The starting design is a 93-residue minibinder that lays its first and third helices against a lipase domain-containing protein from Brassicogethes aeneus.

Target: MSLTVLSAAICTLLGAENTAPPPTYSLDSGYYSVITNDRQLCPPVRDFEVTYYYYSRANTSNPKVLKINDDNLFTASGFDINLPTKIFVHGFTQMHTSIDAQGVKDAYLSTVDCNLILVDARVLFAGINYIAAAHNVVPLGEYTAKFVCWLVSKGMPLSSLELIGMSLGGQTVGIIGQSMQCGKPPKVVAYDPAGPLFTGLPIDERLDSTDGDLVIVIHSNQGFFGYPSNCGDVDFYINTNPYDQPGCHLVQYLLENSFDVVGYLFCSHNYSWRVAVYAIYHPTAFPARQCNSSAEYKEGKCDGNDLQYLGDTVTSSLVANYKVSRMHSIGEIYNYKLEIADFDMNCWRLLILL

Starting binder: DDDDDDEEIALSDFIDYQIALAEYVRAARDAGGDFDLSQYSDEEIQDAIDDDDDDDDDDDETAAEKAFRLFAKLMRAFRRYQKAARRRQRRRR

This is the structural model for those sequences.
């Protein structure tokens, strides 16, 4: 029995309850927008369903819009072909103004002079219908691969490209990397790439280590909302309990986060991007040991093994033999909320032990 | 054989969780400001979650009472999916 057959059955089941008119878009569409599937459950991507927002140090709050084949928008944006380029894809229920996307944007623009693009796929990943959103990953990735290769045709050096994604966006950057006709991206980073409906799929339908020259995966909720096993060249596993990350206990979370029930459900999943953003500001905050399993890590059997830091200090020279990493110090650090010092991220506070 | 059972249970529980989430979100919107989870004590929340009664609504319940009942149902579905996902994950080792 394949996940593709199960996924199709789920799409049919959700669609079968629905003879109502097509759903109305909600521009306020955080966790609570619902796409009721009166449309085709898995429609192809169309131009108006994806927007590319360009940020730079000159333009940290008021982005410019880029569009495939629109040379006037490219010229007007001030895109600098002499700078490295980072592209971030958000996940389920999110958009380019969501705290993960804005957190990544602010962290990188604070620490690196770069072109920073936030992909807004809010319509494709909106609402609470995860099954429909998951089916949009491949068409979104294929369309965005064309956008990236158009940027290369305008002079963006492929060698300076990094693709970054959270959850469904983590799976999407895998599809972007494998679909690009202009060459392979040098770096792909996924924050807790989505697990449900992707587990066990062929590599041409999900993120894997062939999707970039260096594929880095950061797992915080593996086996639940996150992909359950290694899927990059370097896989970091945050802490030893993927189901209850620090600060994600039900009562504590609700009290500290304005009783955000939906946010609680994704708390451990979102821990991945929170750690990753903190690591952009603090590259040595999260040391990790090469390790074959959580059990060996807990037994101290990895203590003498290779040490890496979660985040951007990982290089392509590490590709061959570093599949699983266990961060020895994570348990001491992640028992506290991490603080993210940015006005765009004022919904979350993170405390650190350092 | 047993691996297939674990995978089927996890998928079934994931679908139940998705349905429970949709039901809760609709009920919370319908209740609006009348539903306020902060008015419940920790004990009331835990008791509602631990009460495994997934029975249908009471025609006399308020919108706020419905939202709280569906909140508890959602938390139970979330825990069931988490349990099934853990079992599936252990079998893969």
């Amino acid at each position: 029995m394949s996940l593709t057959v199960l996924s199709a059955a789920i799409c049919t089941l959700l669609g079968a309850e629905n003879t109502a008119p097509p759903p109305t878009y909600s521009l306020d569409s955080g966790y609570y927008s619902v796409i009721t599937n009166d449309r085709q459950l898995c429609p192809p991507v169309r131009d108006f369903e994806v927007t590319y927002y360009y940020y730079s140090r000159a333009n940290t709050s008021n982005p410019k819009v880029l569009k495939i084949n629109d040379d006037n928008l490219f010229t007007a944006s001030g895109f600098d072909i002499n700078l490295p380029t980072k592209i971030f894809v958000h996940g389920f229920t999110q958009m380019h103004t969501s705290i993960d996307a804005q957190g990544v944007k602010d962290a990188y623009l604070s620490t690196v002079d770069c072109n920073l693009i936030l992909v807004d796929a809010r319509v494709l990943f909106a609402g609470i219908n995860y099954i429909a959103a998951a089916h949009n990953v491949v068409p979104l990735g294929e369309y965005t691969a064309k956008f990236v290769c158009w940027l290369v045709s305008k002079g963006m050096p492929l060698s300076s490209l990094e693709l970054i994604g959270m959850s469904l966006g983590g799976q999407t950057v895998g599809i972007i990397g494998q679909s690009m006709q202009c060459g392979k991206p040098p770096k792909v980073v996924a924050y807790d790439p989505a697990g449900p409906l992707f587990t066990g799929l062929p590599i041409d339908e999900r993120l894997d280590s062939t999707d970039g020259d260096l594929v880095i995966v950061i797992h915080s909720n593996q086996g639940f909302f996150g992909y359950p096993s290694n899927c990059g060249d370097v896989d970091f596993y945050i802490n030893t309990n993927p189901y209850d990350q620090p600060g994600c206990h039900l009562v504590q979370y609700l009290l500290e986060n304005s009783f955000d029930v939906v946010g609680y459900l994704f708390c451990s999943h979102n821990y991945s991007w929170r750690v990753a953003v903190y690591a952009i500001y603090h590259p040595t905050a999260f040391p990790a040991r090469q390790c074959n399993s959580s059990a060996e890590y807990k037994e101290g059997k990895c203590d003498g093994n290779d040490l890496q830091y979660l985040g951007d200090t990982v290089t392509s020279s590490l590709v061959a033999n570093y599949k699983v990493s266990r961060m020895h110090s994570i348990g001491e650090i992640y028992n506290y909320k991490l603080e993210i010092a940015d006005f765009d991220m004022n919904c979350w506070r993170l405390l650190i032990l350092l | 054989d047993d691996d297939d059972d674990d995978e089927e249970i996890a998928l079934s529980d994931f679908i139940d969780y998705q349905i429970a989430l949709a039901e809760y979100v609709r009920a919370a919107r319908d209740a609006g400001g009348d539903f306020d989870l902060s008015q419940y004590s920790d004990e009331e929340i835990q008791d509602a979650i631990d009460d495994d009664d997934d029975d249908d609504d009471d025609d006399d319940e308020t919108a706020a009472e419905k939202a709280f009942r569906l909140f508890a149902k959602l938390m139970r579905a979330f825990r069931r999916y988490q349990k099934a996902a853990r079992r599936r994950q252990r079998r893969r080792r």

The binder's first helix meets target Ile128, Tyr130 and Phe225. Its third crosses target Phe224, Tyr243 and Tyr264, while a loop reaches target Phe259. All structures and binding changes here are computed, not measured. Each step alters the binder and is compared with the template, the best design so far.

What does Gln82→Lys do in the third helix?

Prediction: It strengthens binding and enters the template. Glutamine lies against target Phe224 and Tyr243, hydrogen bonding to the latter's backbone. Lysine gives up that bond but keeps both neighbors. Its long, positively charged side chain may suit aromatic rings, though the contacts alone do not explain the gain.

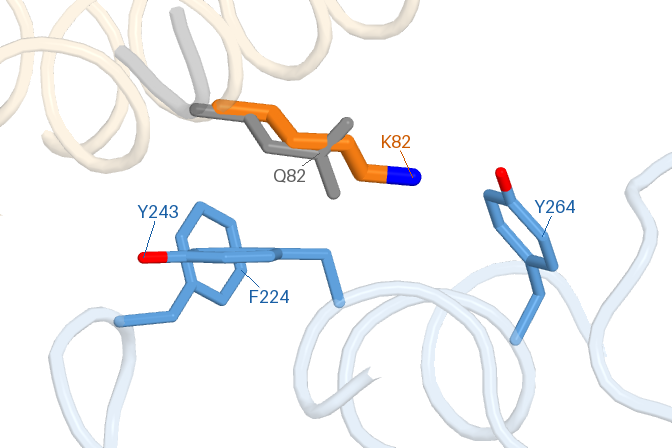
Gln82→Lys beside target Phe224, Tyr243 and Tyr264, with the old side chain gray, the new one orange and target residues blue. Here and below, any dashes link polar atoms that lie close in one sampled model; the text counts only contacts that most of the models share.

What happens with Ile15→Met, Leu21→Met, Leu37→Lys and Lys82→Arg?

Prediction: Binding weakens sharply. Met15 reaches target Leu6, Ile10 and Ile131, Met21 trades target Ile128 for Phe266, and Lys37 adds a hydrogen bond to target Leu255's backbone. Arg82 keeps lysine's aromatic neighbors. Elsewhere, binder Arg88 and Arg92 release target Gly223 and Pro228, which may offset the additions.

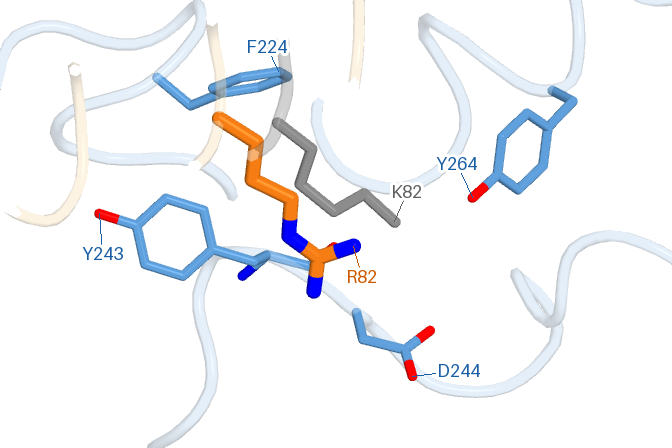
Lys82→Arg near target Phe224, Tyr243, Asp244 and Tyr264.

How does the binder fare with Phe14→Val, Gln46→Tyr, Tyr81→Ile and Arg86→Tyr?

Prediction: It falls far behind, with no reliable placement on the target. In the template, Phe14 rests on target Tyr130 and Pro196, Tyr81 on target Phe224 and Phe225, and Arg86 on target Tyr243; Gln46 has no stable partner. Shrinking both rings plausibly leaves gaps, and isoleucine cannot make Tyr81's hydrogen bond to the Phe224 backbone.

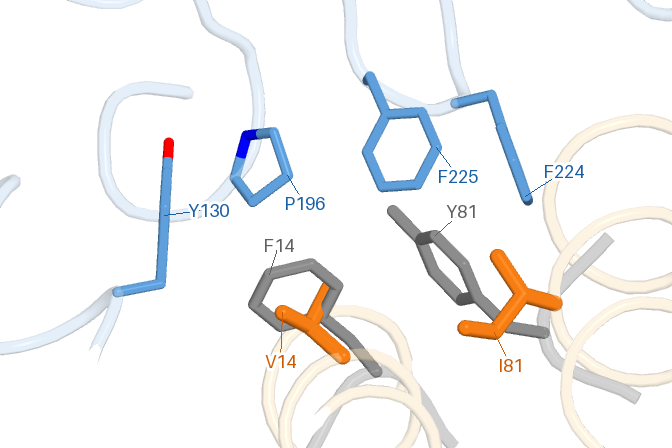
Tyr81→Ile and Phe14→Val with target Tyr130, Pro196, Phe224 and Phe225.

What about Gln18→Leu, in the first helix?

Prediction: The complex is greatly destabilized. Glutamine hydrogen bonds to the backbone of target Tyr130, whereas leucine only leans on that residue. Binder Val25 also leaves target Ile128, and binder Met75 trades target Leu250 for Leu265. A nonpolar group may be ill suited beside this backbone, or the wider rearrangement may be responsible.

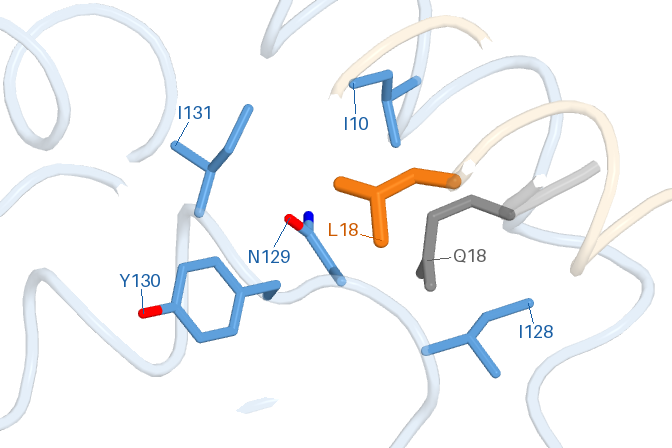
Gln18→Leu near target Ile128, Asn129, Tyr130 and Ile131.

Where do Phe14→Trp, Gln18→Ile, Asp42→Val and Gln46→Phe leave the design?

Prediction: It is a much poorer binder. Trp14 extends its reach to target Ile131 and Leu197, while Val42 and Phe46 bring the second helix against target Val251. But Ile18 lacks the bond to target Tyr130, and binder Phe78 and Tyr81 both lose target Phe225. The added nonpolar contact apparently cannot make up for these losses.

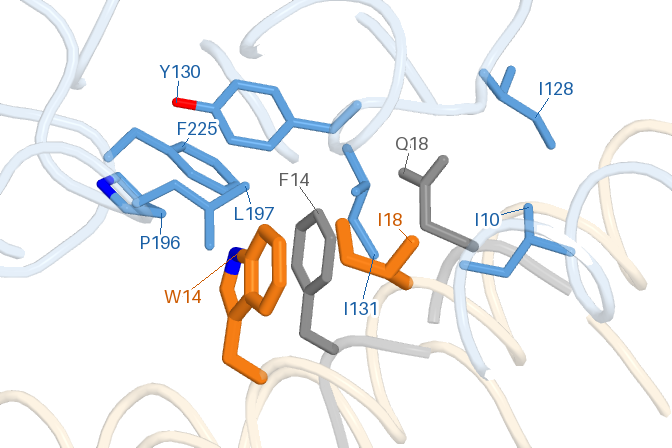
Phe14→Trp and Gln18→Ile near target Tyr130, Ile131, Pro196 and Leu197.

What follows from Phe71→Met and Phe78→Val in the third helix?

Prediction: Binding is far weaker, and the binder's position becomes uncertain. Phe71 covers target Val261 in the template, and Phe78 sits among target Phe224, Phe225, Tyr264 and Leu265. Valine is probably too short to span that cluster, though the methionine may contribute too.

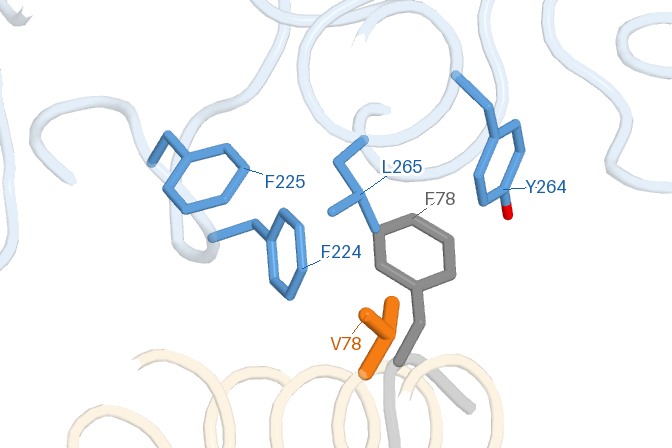
Phe78→Val among target Phe224, Phe225, Tyr264 and Leu265.

How do Leu11→Met, Ala22→Val, Arg29→Ile and Gln89→Lys play out?

Prediction: They destabilize the complex severely, leaving no trustworthy arrangement. In the template, Leu11 grazes target Leu6, Ala22 meets target Ile128, Arg29 lies by target Asp28, and Gln89 bonds to target Pro228's backbone. Valine may crowd alanine's site, and isoleucine removes a positive charge beside an acid, but neither effect is isolated.

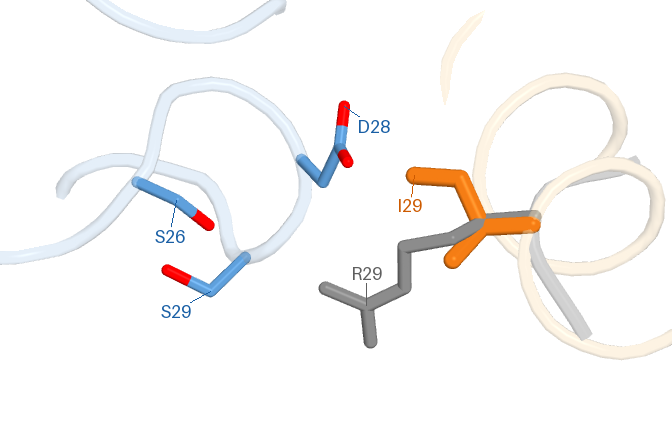
Arg29→Ile near target Ser26, Asp28 and Ser29, with the variant overlaid on the earlier pose.

What is the effect of Tyr17→Arg with Lys82→Asn?

Prediction: The design comes out well behind, without a dependable binding mode. Tyr17 lies against target Phe225 and Leu265, an oily setting likely to disfavor a charge. Asparagine may also be too short to follow lysine along target Phe224 and Tyr243.

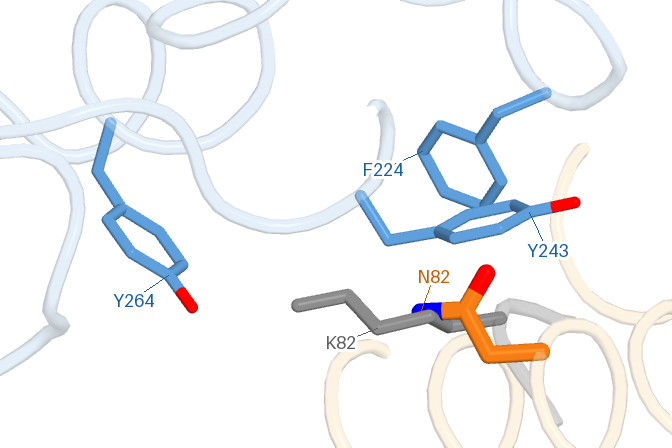
Lys82→Asn near target Phe224, Tyr243 and Tyr264, superimposed on the earlier pose.

And Arg29→Lys, Asp42→Leu, Met75→Leu and Ala85→Tyr?

Prediction: Binding weakens. Lys29 loses target Asp28, Leu42 settles against target Val251 and Leu255, and Leu75 keeps target Leu250 and Tyr264. Tyr85 trades target Phe224 for Gly223, Pro242 and Tyr243. Its bulk may push the helix end away, since binder Gln89 loses its bond to target Pro228.

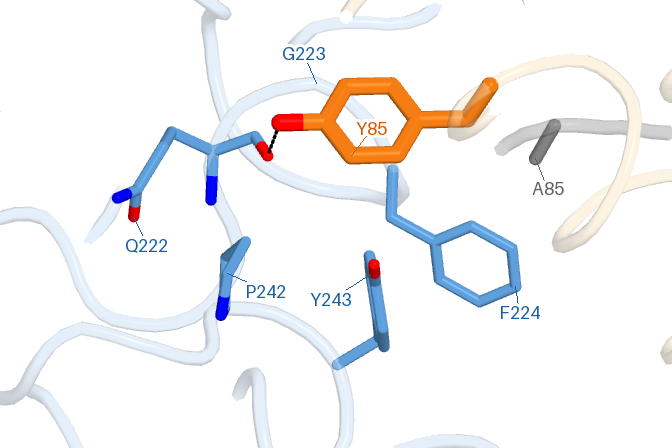
Ala85→Tyr near target Gly223, Phe224, Pro242 and Tyr243.

What comes of Leu11→Tyr, Ala22→Lys, Leu74→Arg and Arg88→Lys?

Prediction: The result is a far poorer binder that cannot be placed with confidence. Charges arrive where Ala22 meets target Ile128 and Leu74 skims target Val261 and Leu265, probably a costly mismatch. Arg88's bond to target Gly223's backbone is also at risk, and Tyr11 adds bulk near target Leu6.

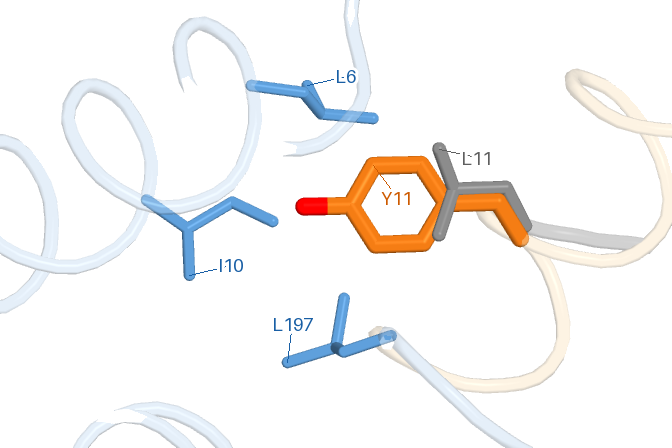
Leu11→Tyr near target Leu6, Ile10 and Leu197, overlaid on the earlier pose.

What does Asp5→Glu do near the start of the chain?

Prediction: Binding is essentially unchanged, and the template stays. The charge is conserved, and neither side chain holds a lasting contact with the target.

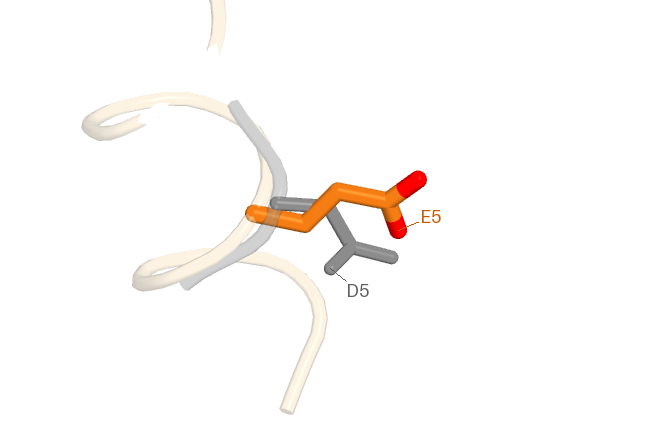
Asp5→Glu, with the old binder overlaid on the new pose and no target residue close enough to draw.

How does the complex respond to Gln18→Ala, Ala22→Ile, Arg26→Lys and Met75→His?

Prediction: It is strongly destabilized, and its geometry is in doubt. Ala18 cannot make glutamine's bond to target Tyr130, Ile22 adds bulk beside target Ile128, and His75 brings polarity to target Leu250 and Tyr264. Any of these could matter; Arg26 has no regular partner to lose.

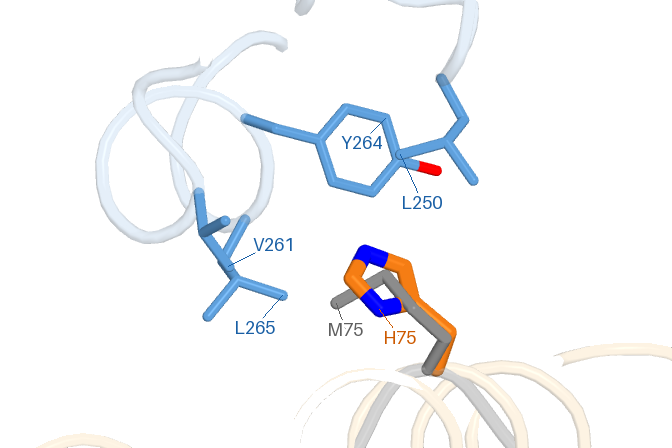
Met75→His near target Leu250, Val261, Tyr264 and Leu265, superimposed on the earlier pose.

What happens with Arg26→Thr, Leu37→Ile, Phe78→Ile and Arg88→Leu?

Prediction: The design drops far behind and finds no convincing fit. Ile78 stays nonpolar but lacks the broad ring that spans target Phe224, Phe225, Tyr264 and Leu265. Leu88 cannot reproduce arginine's bond to target Gly223, and Ile37 reshapes the side chain facing target Phe259, so the cause may be shared.

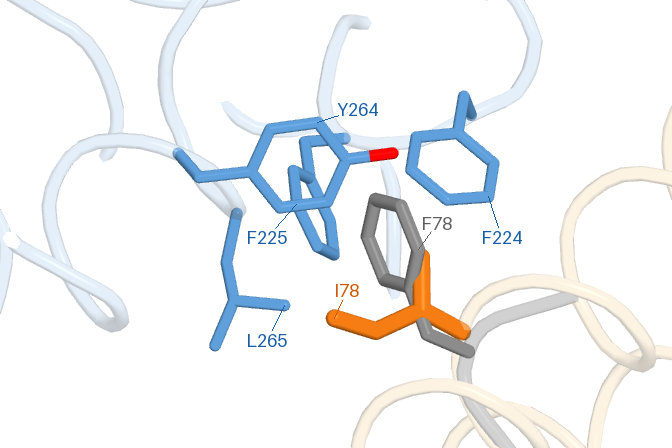
Phe78→Ile among target Phe224, Phe225, Tyr264 and Leu265, overlaid on the earlier pose.

What about Phe78→Gln on its own?

Prediction: Binding weakens greatly. Glutamine hydrogen bonds to target Tyr264 but abandons Phe224, Phe225 and Leu265, and binder Tyr81 loses Phe225 too. This isolated change suggests that filling the cluster is worth more than a polar bond, consistent with the valine and isoleucine variants.

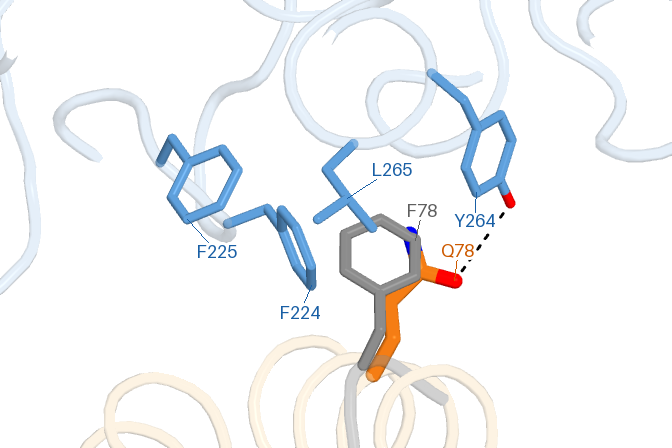
Phe78→Gln among target Phe224, Phe225, Tyr264 and Leu265.

Where do Tyr17→Phe and Met75→Ile lead?

Prediction: They stabilize the complex, and both join the template. Without the hydroxyl, Phe17 keeps target Phe225 and Leu265 and adds Phe266. Ile75 retains target Leu250 and Tyr264. The binder shifts, bringing its Leu21 to target Phe266 and its Leu74 to target Leu265. Better nonpolar packing may explain the gain, though neither change is tested alone. Binder Gln18 loses its bond to target Tyr130, so that bond alone may not explain the earlier results at position 18.

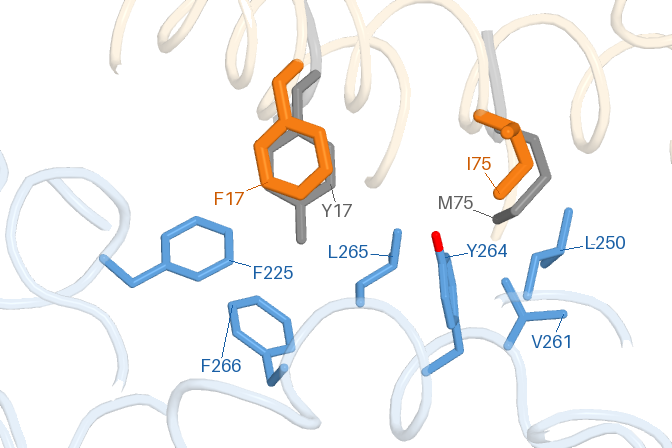
Met75→Ile and Tyr17→Phe near target Phe225, Leu250, Tyr264, Leu265 and Phe266.

What do Val25→Leu, Ala85→Ser, Arg86→Gln and Gln89→Met bring?

Prediction: The design comes out ahead, and all four changes are kept. Where valine only brushes target Tyr32, leucine reaches target Tyr25 and Ile35. Ser85 leaves target Phe224 and hydrogen bonds to target Tyr243 and the Gly223 backbone, while Gln86's backbone also bonds to Tyr243. Met89 swaps a hydrogen bond to target Pro228 for close contact with it and Gly223. Together these seem to outweigh the loss of a salt bridge between binder Lys82 and target Asp244.

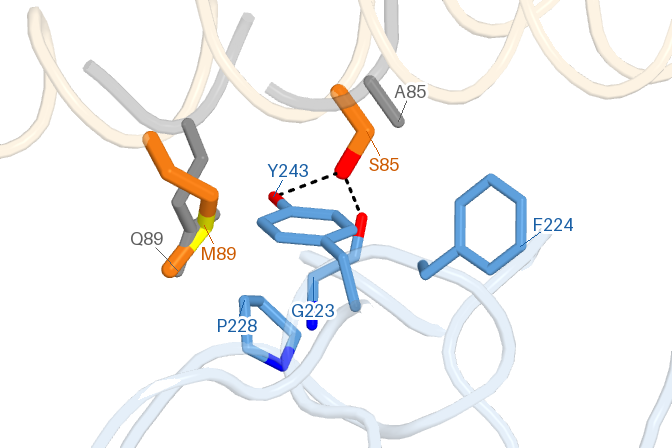
Ala85→Ser and Gln89→Met near target Gly223, Phe224, Pro228 and Tyr243.

This design is the best overall, a far better predicted binder than the start, with a confidently modelled interface. It carries Tyr17→Phe, Val25→Leu, Met75→Ile, Gln82→Lys, Ala85→Ser, Arg86→Gln and Gln89→Met.

Final binder: DDDDDDEEIALSDFIDFQIALAEYLRAARDAGGDFDLSQYSDEEIQDAIDDDDDDDDDDDETAAEKAFRLFAKLIRAFRRYKKASQRRMRRRR

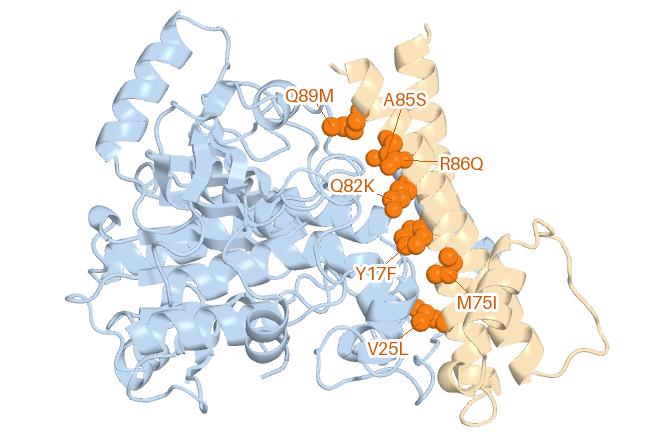
The whole final complex, with the target pale blue, the binder pale orange and side chains that differ from the start as orange spheres.

For this target, the predictions favor an aromatic core: binder Phe14, Phe17, Phe78 and Tyr81 gathered around target Phe225, with Phe78 also spanning target Phe224, Tyr264 and Leu265. Single changes support phenylalanine at binder position 78, lysine at 82 and glutamine at 18. Grouped changes point, less certainly, to nonpolar side chains at 25, 75 and 89, a small one at 22, and polar serine and glutamine at 85 and 86 beside target Tyr243. The predictions discourage shrinking the core rings, placing charges against the nonpolar patches, and adding peripheral bulk at the expense of central contacts.